# Mutating a nanobody against a Nocardioides XRE family regulator

The target is an XRE family transcriptional regulator from Nocardioides, possibly just one domain of it: MATPEHVLMSDAIFLSMSGEGRRLRERADVSVPEVAAAAGTDVLTLLRWETGQVLPSGSQSMDWARVVHVLRCREPASHDALDGSCPCS

The starting nanobody, numbered sequentially along its chain: QVQLQESGGGLVQPGGSLRLSCTASESIFKLVYVGWYRQISGKERELVARINIFIDTTDYSDSVKGRFTITRDNTKNTVYLQMNSLKRGDTAVYYCNAELVVGDEYYDIWGQGTQVTVSS

The predicted pose of the binder on its target:
């Protein structure tokens, strides 16, 4: 089952505004360049999204929204829950 | 150092099918992208298909959409390109490519290439 894009984007905006996007990446032990590559963007843009200096918006940030969704699904607590907020396989 | 090994190329008639394989020497989860480029004689290397390993999405060039399918088998560290409805214009050397990050640096890794020839 795939999470709708508008839900992914709304979650990404929240993670950006709260600074939780950075903490999520750090807990996953994934580097900034790796996330930037997976999100199809450069390191500076990624850092600005993660800290809320620039909010993600539009299609150019959709892959980052998917990256943070994947990172949330990798966390042990979310894996055990597997509710509608993280329908991962 | 990650290395890529391709296989599966060959000669096929128009309308035929081939499956290319690309096996990574290390876990595919260390890679960000894995995919296929091709070089048609006299032209520059072009994207055919790739998988974003991190978010599990695929990207295809317009010329192959609907005919080619890229898939992966994580347990074998292998990516496949299923090539159906082949045309003479698909004749090329096909290269497996991976992108990864080690430390703070980006790397492109290329296979040696495998020839695909579509000819009656």
């Amino acid at each position: 089952m795939a999470t709708p894009e508008h839900v992914l984007m709304s979650d990404a905006i929240f993670l950006s505004m709260s600074g939780e996007g950075r903490r999520l990446r750090e807990r996953a032990d994934v580097s900034v360049p790796e996330v930037a590559a997976a999100a199809g963007t450069d390191v500076l843009t990624l850092l600005r999204w993660e800290t809320g200096q620039v909010l993600p918006s539009g299609s150019q940030s959709m892959d980052w929204a998917r990256v943070v969704h994947v990172l949330r699904c990798r966390e042990p607590a979310s894996h055990d829950a597997l509710d509608g907020s993280c329908p991962c396989s | 150092q990650v290395q890529l090994q391709e296989s599966g190329g060959g000669l096929v008639q128009p309308g035929g099918s081939l499956r290319l394989s690309c096996t990574a020497s290390e876990s595919i989860f260390k890679l960000v992208y894995v995919g296929w480029y091709r070089q048609i004689s006299g032209k520059e290397r072009e994207l055919v298909a790739r998988i974003n390993i991190f978010i599990d999405t695929t990207d295809y060039s317009d010329s192959v959409k609907g005919r080619f399918t890229i898939t992966r088998d994580n347990t074998k560290n292998t990516v496949y390109l299923q090539m159906n409805s082949l045309k003479r214009g698909d004749t090329a050397v096909y290269y497996c490519n991976a992108e990864l990050v080690v430390g703070d640096e980006y790397y492109d890794i290329w296979g040696q290439g495998t020839q695909v020839t579509v000819s009656s």

Every structure and binding outcome here is a prediction, with no experimental measurements behind it.

Step 1. For Y to E at position 106, in the nanobody's CDR3, the model expects binding to hold. Tyrosine rests against the target's A37 and hydrogen bonds to the backbone of its P33, while glutamate only grazes A37. Those tyrosine contacts seem dispensable, but with nothing gained, the starting design remains the parent sequence.

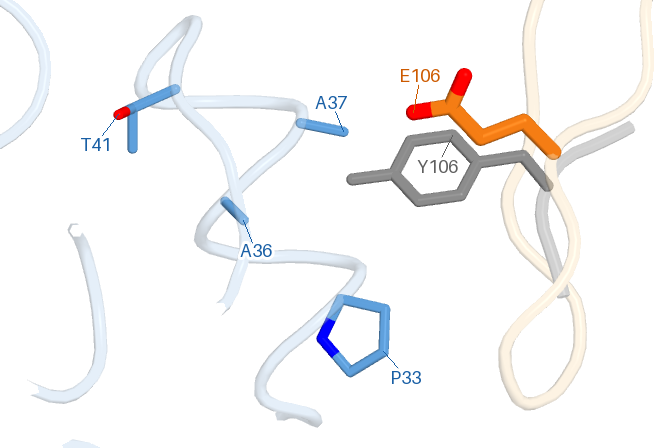
Y to E at position 106 near target P33 and A37, with the old side chain gray, the new one orange and target residues blue. Each close-up shows one of several predicted models, with close polar atoms joined by dashes; the description keeps to bonds found in a majority of the models.

Step 2. With V to L at position 101, also in CDR3, the modelled complex seems far more loosely bound. Valine packs against the target's P33 and E34, and the leucine variant has no reliable placement. Both side chains are hydrophobic, so leucine's longer reach may be the trouble. Valine stays.

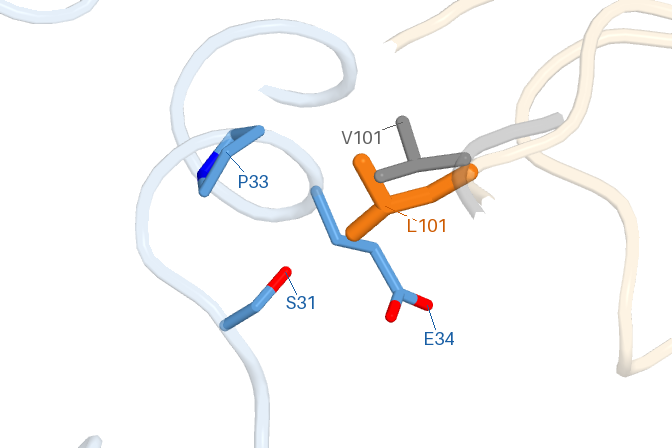
V to L at position 101, overlaid on the parent's pose, with target S31, P33 and E34.

Step 3. Pairing F to L at position 54 with Y to E at position 106 brings a large predicted regression from the parent sequence. The CDR2 phenylalanine nestles among the target's V30, E34, A38, V67, V70, L71 and R74, whereas the variant cannot be placed confidently. Since E106 alone is harmless, suspicion falls on leucine, which may be too small for this largely hydrophobic patch.

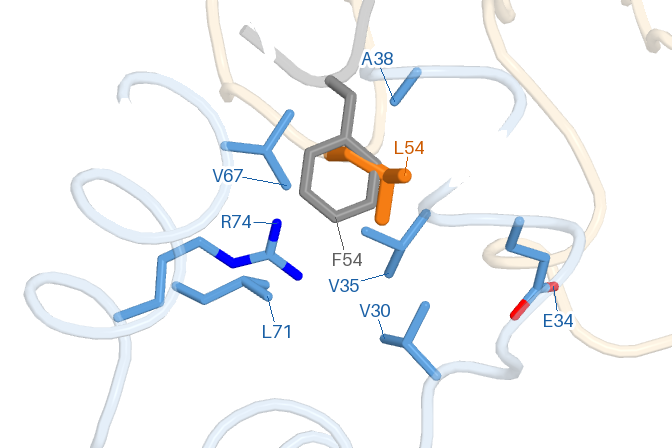
F to L at position 54, among target residues including V30, A38, V67 and L71.

Step 4. For the variant with Y to R at position 106, predicted binding improves. Arginine keeps the packing on the target's A37 and trades a hydrogen bond to its P33 backbone for one to its T41 backbone. The long side chain, tipped with hydrogen bond donors, plausibly suits that reach. R106 joins the parent sequence.

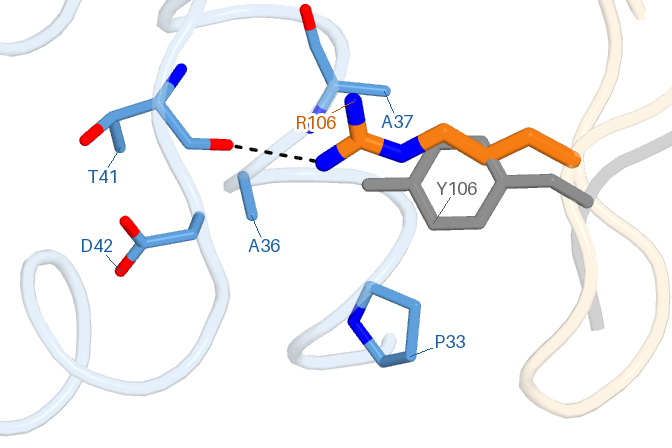
Y to R at position 106, with target P33, A37 and T41.

Step 5. For Y to K at position 33 plus T to D at position 57, the model expects little change in binding. In CDR1, tyrosine's hydrogen bond to the target's A37 backbone gives way to light contact with A37, A38 and G40. In CDR2, threonine brushes the target's R66, while aspartate sits near the like-charged D63. Both look unfavorable, so the contacts don't explain the tie. Neither mutation is kept.

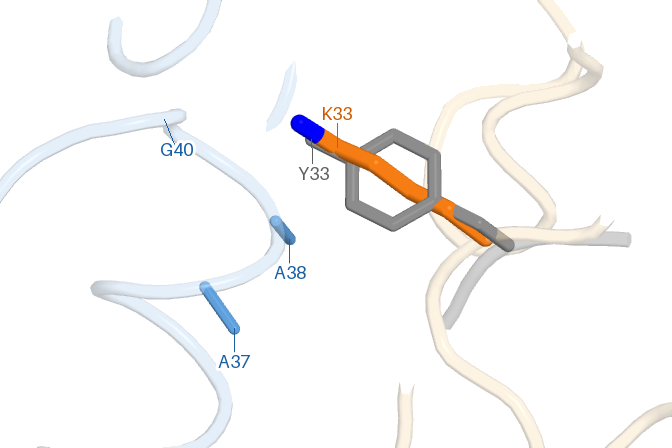
Y to K at position 33, with target A37, A38 and G40.

Step 6. With D to E at position 104, the complex seems just as tightly bound in the model. Either acid only skims the target's P33, so the extra length apparently finds nothing to hold. The parent sequence stands.

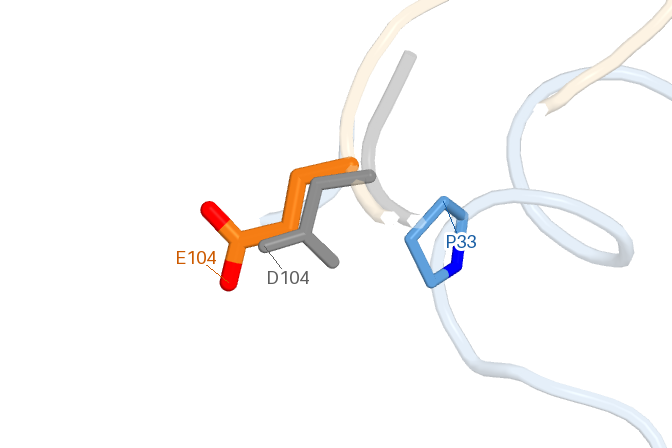
D to E at position 104, beside target P33.

Step 7. Combining I to Q at position 55 with V to M at position 101 is predicted to fall far short of the parent sequence. The CDR2 isoleucine lies against the target's D63, R66 and V67, and valine against its P33 and E34. The variant has no dependable pose. Added polarity at 55 or added length at 101 could each be responsible.

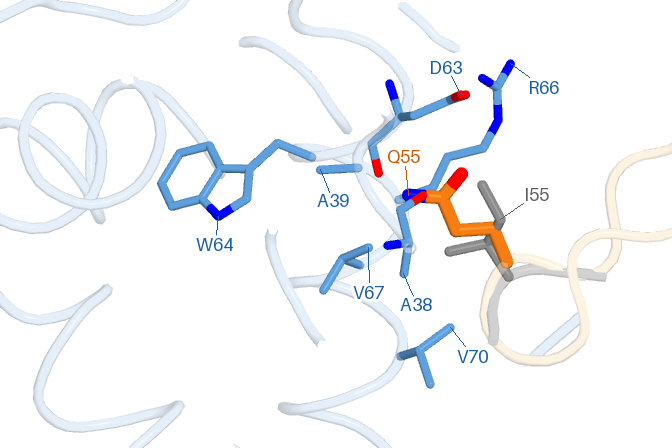
I to Q at position 55, overlaid on the parent's pose, with target D63, R66 and V67.

Step 8. For the variant with D to S at position 104, predicted binding persists unchanged. Serine brushes the target's P33 just as aspartate does, suggesting that the negative charge matters little here. The parent keeps its aspartate.

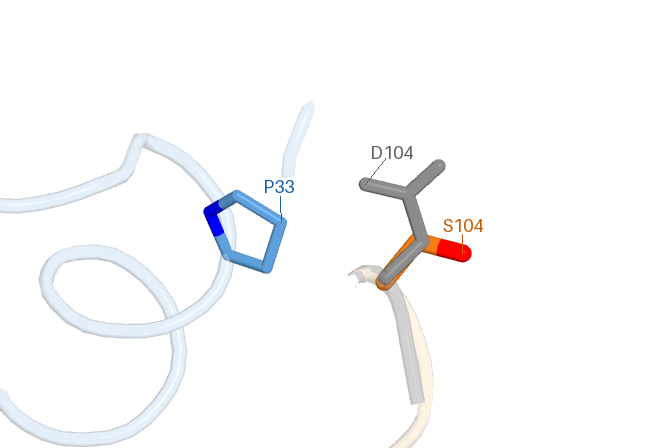
D to S at position 104, beside target P33.

Step 9. For F to W at position 54 together with L to R at position 100, the model expects binding to rise. Tryptophan keeps contact with the target's V30, E34, A38, V67 and L71, adding V35 while giving up V70 and R74. Neither residue at CDR3 position 100 touches the target consistently, and the nanobody's R106 loses its bond to target T41. The larger ring may fill the patch better, though the credit can't be divided. Both mutations carry forward.

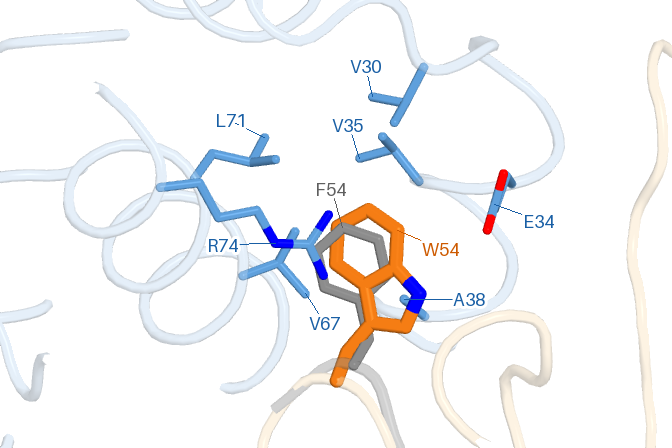
F to W at position 54, with target V30, E34, V35, A38, V67 and L71.

Step 10. With I to N at position 55 and E to D at position 99, the predicted complex seems much more loosely bound, and the pair is dropped. Isoleucine's packing on the target's D63, R66 and V67 gives way to an uncertain pose. The CDR3 glutamate only grazes target A37, making position 55 the likelier cause.

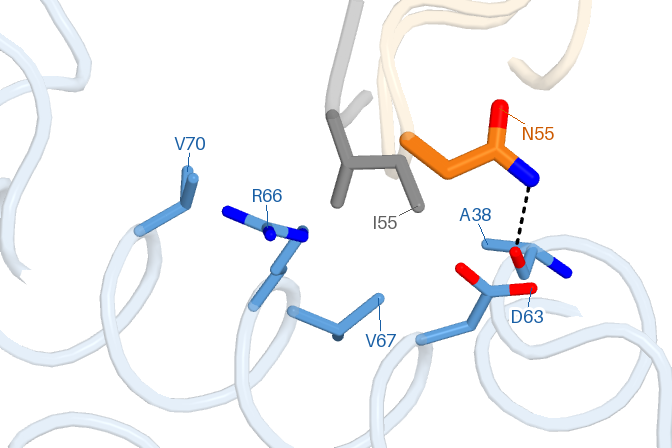
I to N at position 55, with target D63, R66 and V67.

Step 11. Making Y to I at position 33 and I to L at position 55 gives a predicted regression from the parent sequence. Leucine packs on the same target residues as isoleucine, but I33 cannot make tyrosine's hydrogen bond to the target's A37. Elsewhere, the nanobody's F29 gains contact with target R74, and its V32 replaces V101 against target E34. The lost bond may contribute, but step 5 loses it without penalty, so the cause is unsettled.

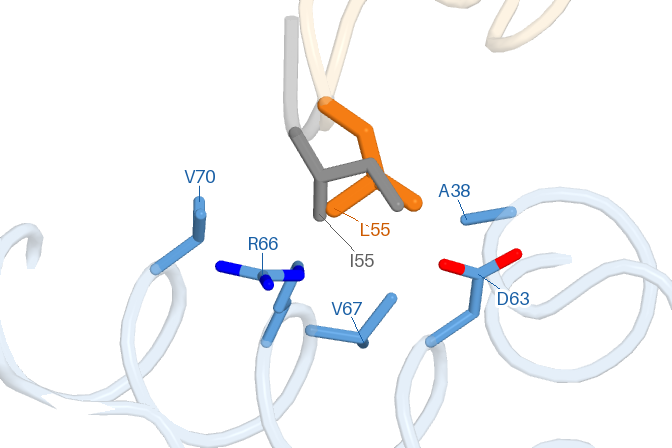
I to L at position 55, with target D63, R66 and V67.

Step 12. For the variant with F to S at position 29, E to L at position 99 and R to E at position 106, binding probably improves, according to the model. CDR1 position 29 has no lasting target contact either way, L99 grazes the target's A37 as glutamate does, and E106 gives up arginine's light touch there. The nanobody's W54, however, gains a hydrogen bond to target E34, hinting at an indirect effect on how it sits. All three mutations enter the parent sequence.

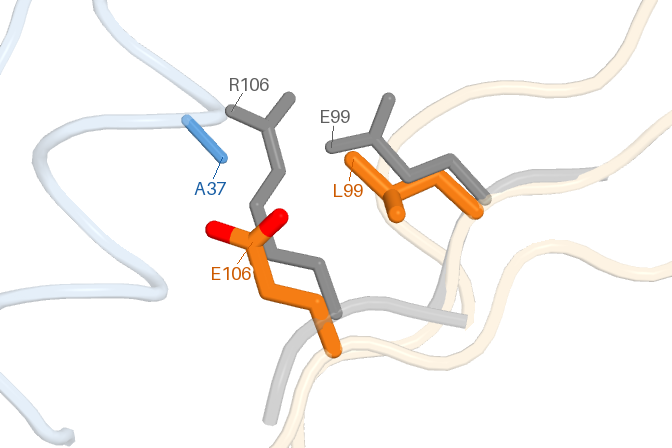
R to E at position 106 and E to L at position 99, with target A37.

Step 13. For W to L at position 54 with I to N at position 55, the model expects binding to fall sharply. The parent's two side chains span both target stretches, around E34 and around V67, and the variant finds no convincing pose. Shrinking one and making the other polar probably strips out the interface's hydrophobic core.

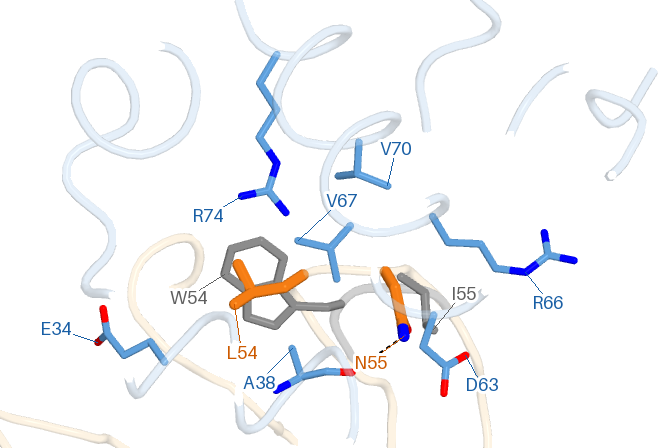
W to L at position 54 and I to N at position 55, with target E34, A38, R66 and V67.

Step 14. With G to A at position 103, in CDR3, the modelled complex seems more loosely bound. The backbone hydrogen bond to the target's S31 survives, so the contacts offer no explanation. Glycine allows backbone shapes that other residues resist, and this loop may need one. Glycine stays.

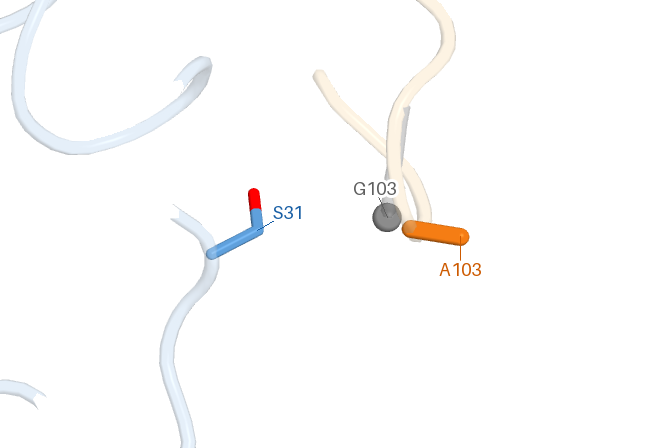
G to A at position 103, beside target S31.

Step 15. Three mutations, Y to F at position 33, G to I at position 103 and D to V at position 104, together give a large predicted setback. Lacking a hydroxyl, F33 loses the bond to the target's A37 backbone. I103 keeps its backbone bond to target S31, and V104 packs more fully on target P33 than aspartate does. That packing seems not to offset the other changes, whose shares are unknown.

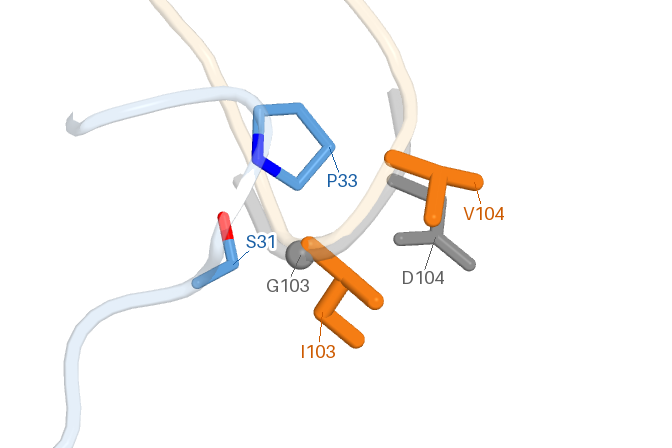
G to I at position 103 and D to V at position 104, with target S31 and P33.

Step 16. For the variant with G to M at position 103, predicted binding deteriorates. Again the backbone bond to the target's S31 remains. With both small and long side chains doing worse, the advantage seems to lie in glycine itself.

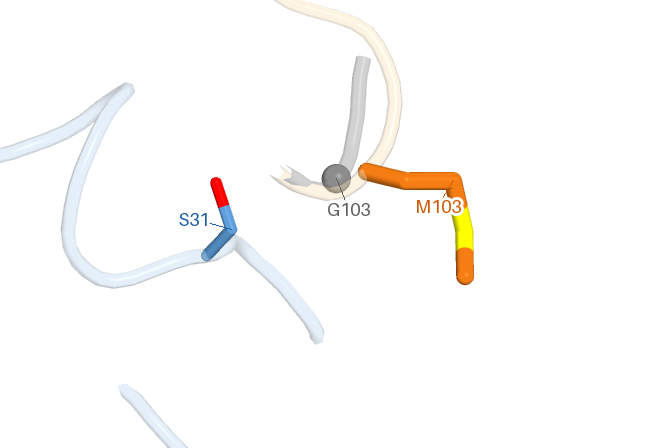
G to M at position 103, beside target S31.

Step 17. For L to Q at position 99, the model expects binding to fall. Leucine's slight contact with the target's A37 disappears, as does the hydrogen bond from the nanobody's W54 to target E34. That bond is also absent in earlier parents with E99, so leucine may help position the tryptophan indirectly. L99 stays.

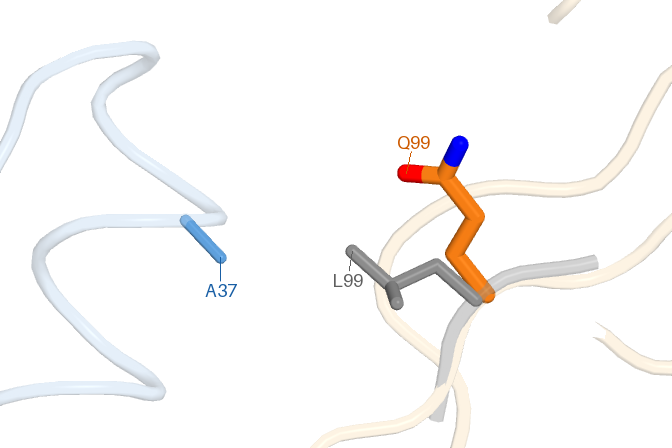
L to Q at position 99, near target A37.

Step 18. With I to E at position 55, G to K at position 103 and D to N at position 104, the complex seems far more loosely bound in the model. No trustworthy pose remains to show contacts. Glutamate would put a negative charge near the target's D63 in place of hydrophobic packing, and lysine removes the favored glycine, so either could contribute.

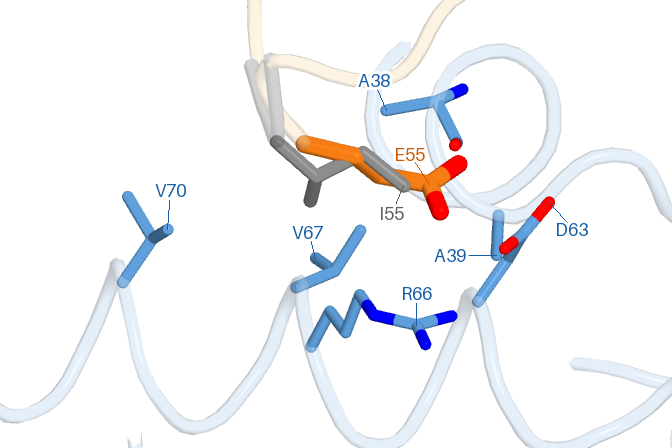
I to E at position 55, overlaid on the parent's pose, with target D63, R66 and V67.

Step 19. On its own, I to N at position 55 is a large predicted regression from the parent sequence. Isoleucine packs on the target's D63, R66 and V67, while the asparagine variant has no settled placement. This mutation could therefore account for steps 10 and 13 by itself. Despite its charged neighbors, the site seems to want a hydrophobic side chain, probably to cover V67 and the carbon portions of D63 and R66.

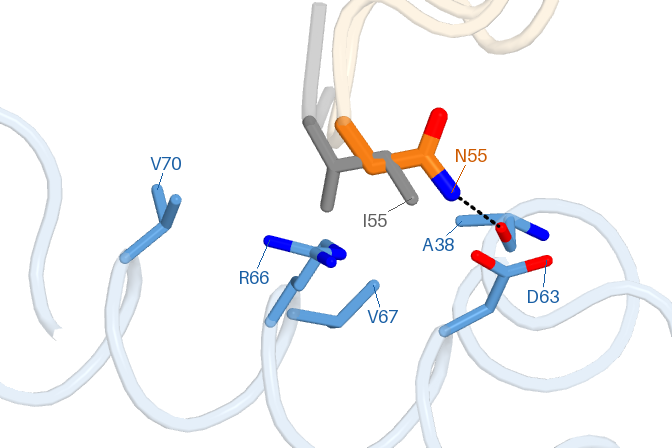
I to N at position 55, with target D63, R66 and V67.

The best design is the one from step 12, which differs from the start by S29, W54, L99, R100 and E106. It is predicted to bind far better than the starting nanobody, with moderate confidence in the interface.

Its sequence: QVQLQESGGGLVQPGGSLRLSCTASESISKLVYVGWYRQISGKERELVARINIWIDTTDYSDSVKGRFTITRDNTKNTVYLQMNSLKRGDTAVYYCNALRVVGDEEYDIWGQGTQVTVSS

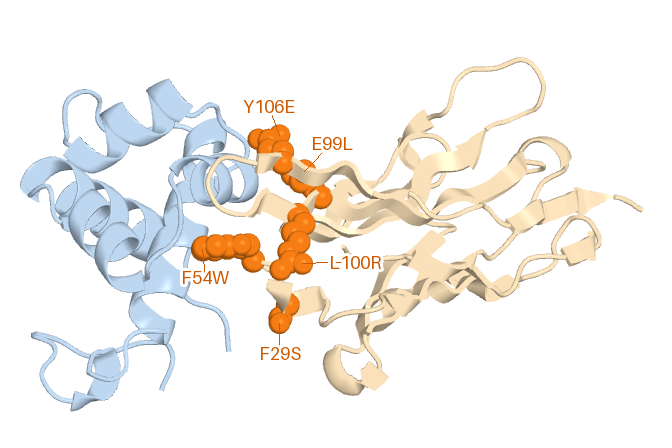
The final complex, with the target pale blue, the nanobody pale orange and side chains that differ from the start as orange spheres.

Against this target, the predictions favor a hydrophobic anchor in CDR2. Position 54 needs a large aromatic against the target's V30, A38, V67 and L71, and tryptophan can also hydrogen bond to E34. Position 55 suits isoleucine, lying against target D63, R66 and V67. Around this anchor, the nanobody's V32 packs on target E34, A37 and A38, while its Y33 and N52 bond to the backbones of A37 and A38.

In CDR3, the predictions favor compact valine at 101 against target P33 and E34, glycine at 103 beside target S31, and leucine over glutamine at 99. Positions 104 and 106 are more forgiving. They argue against leucine at 54, polar or charged residues at 55, longer side chains at 101 and replacing the glycine at 103.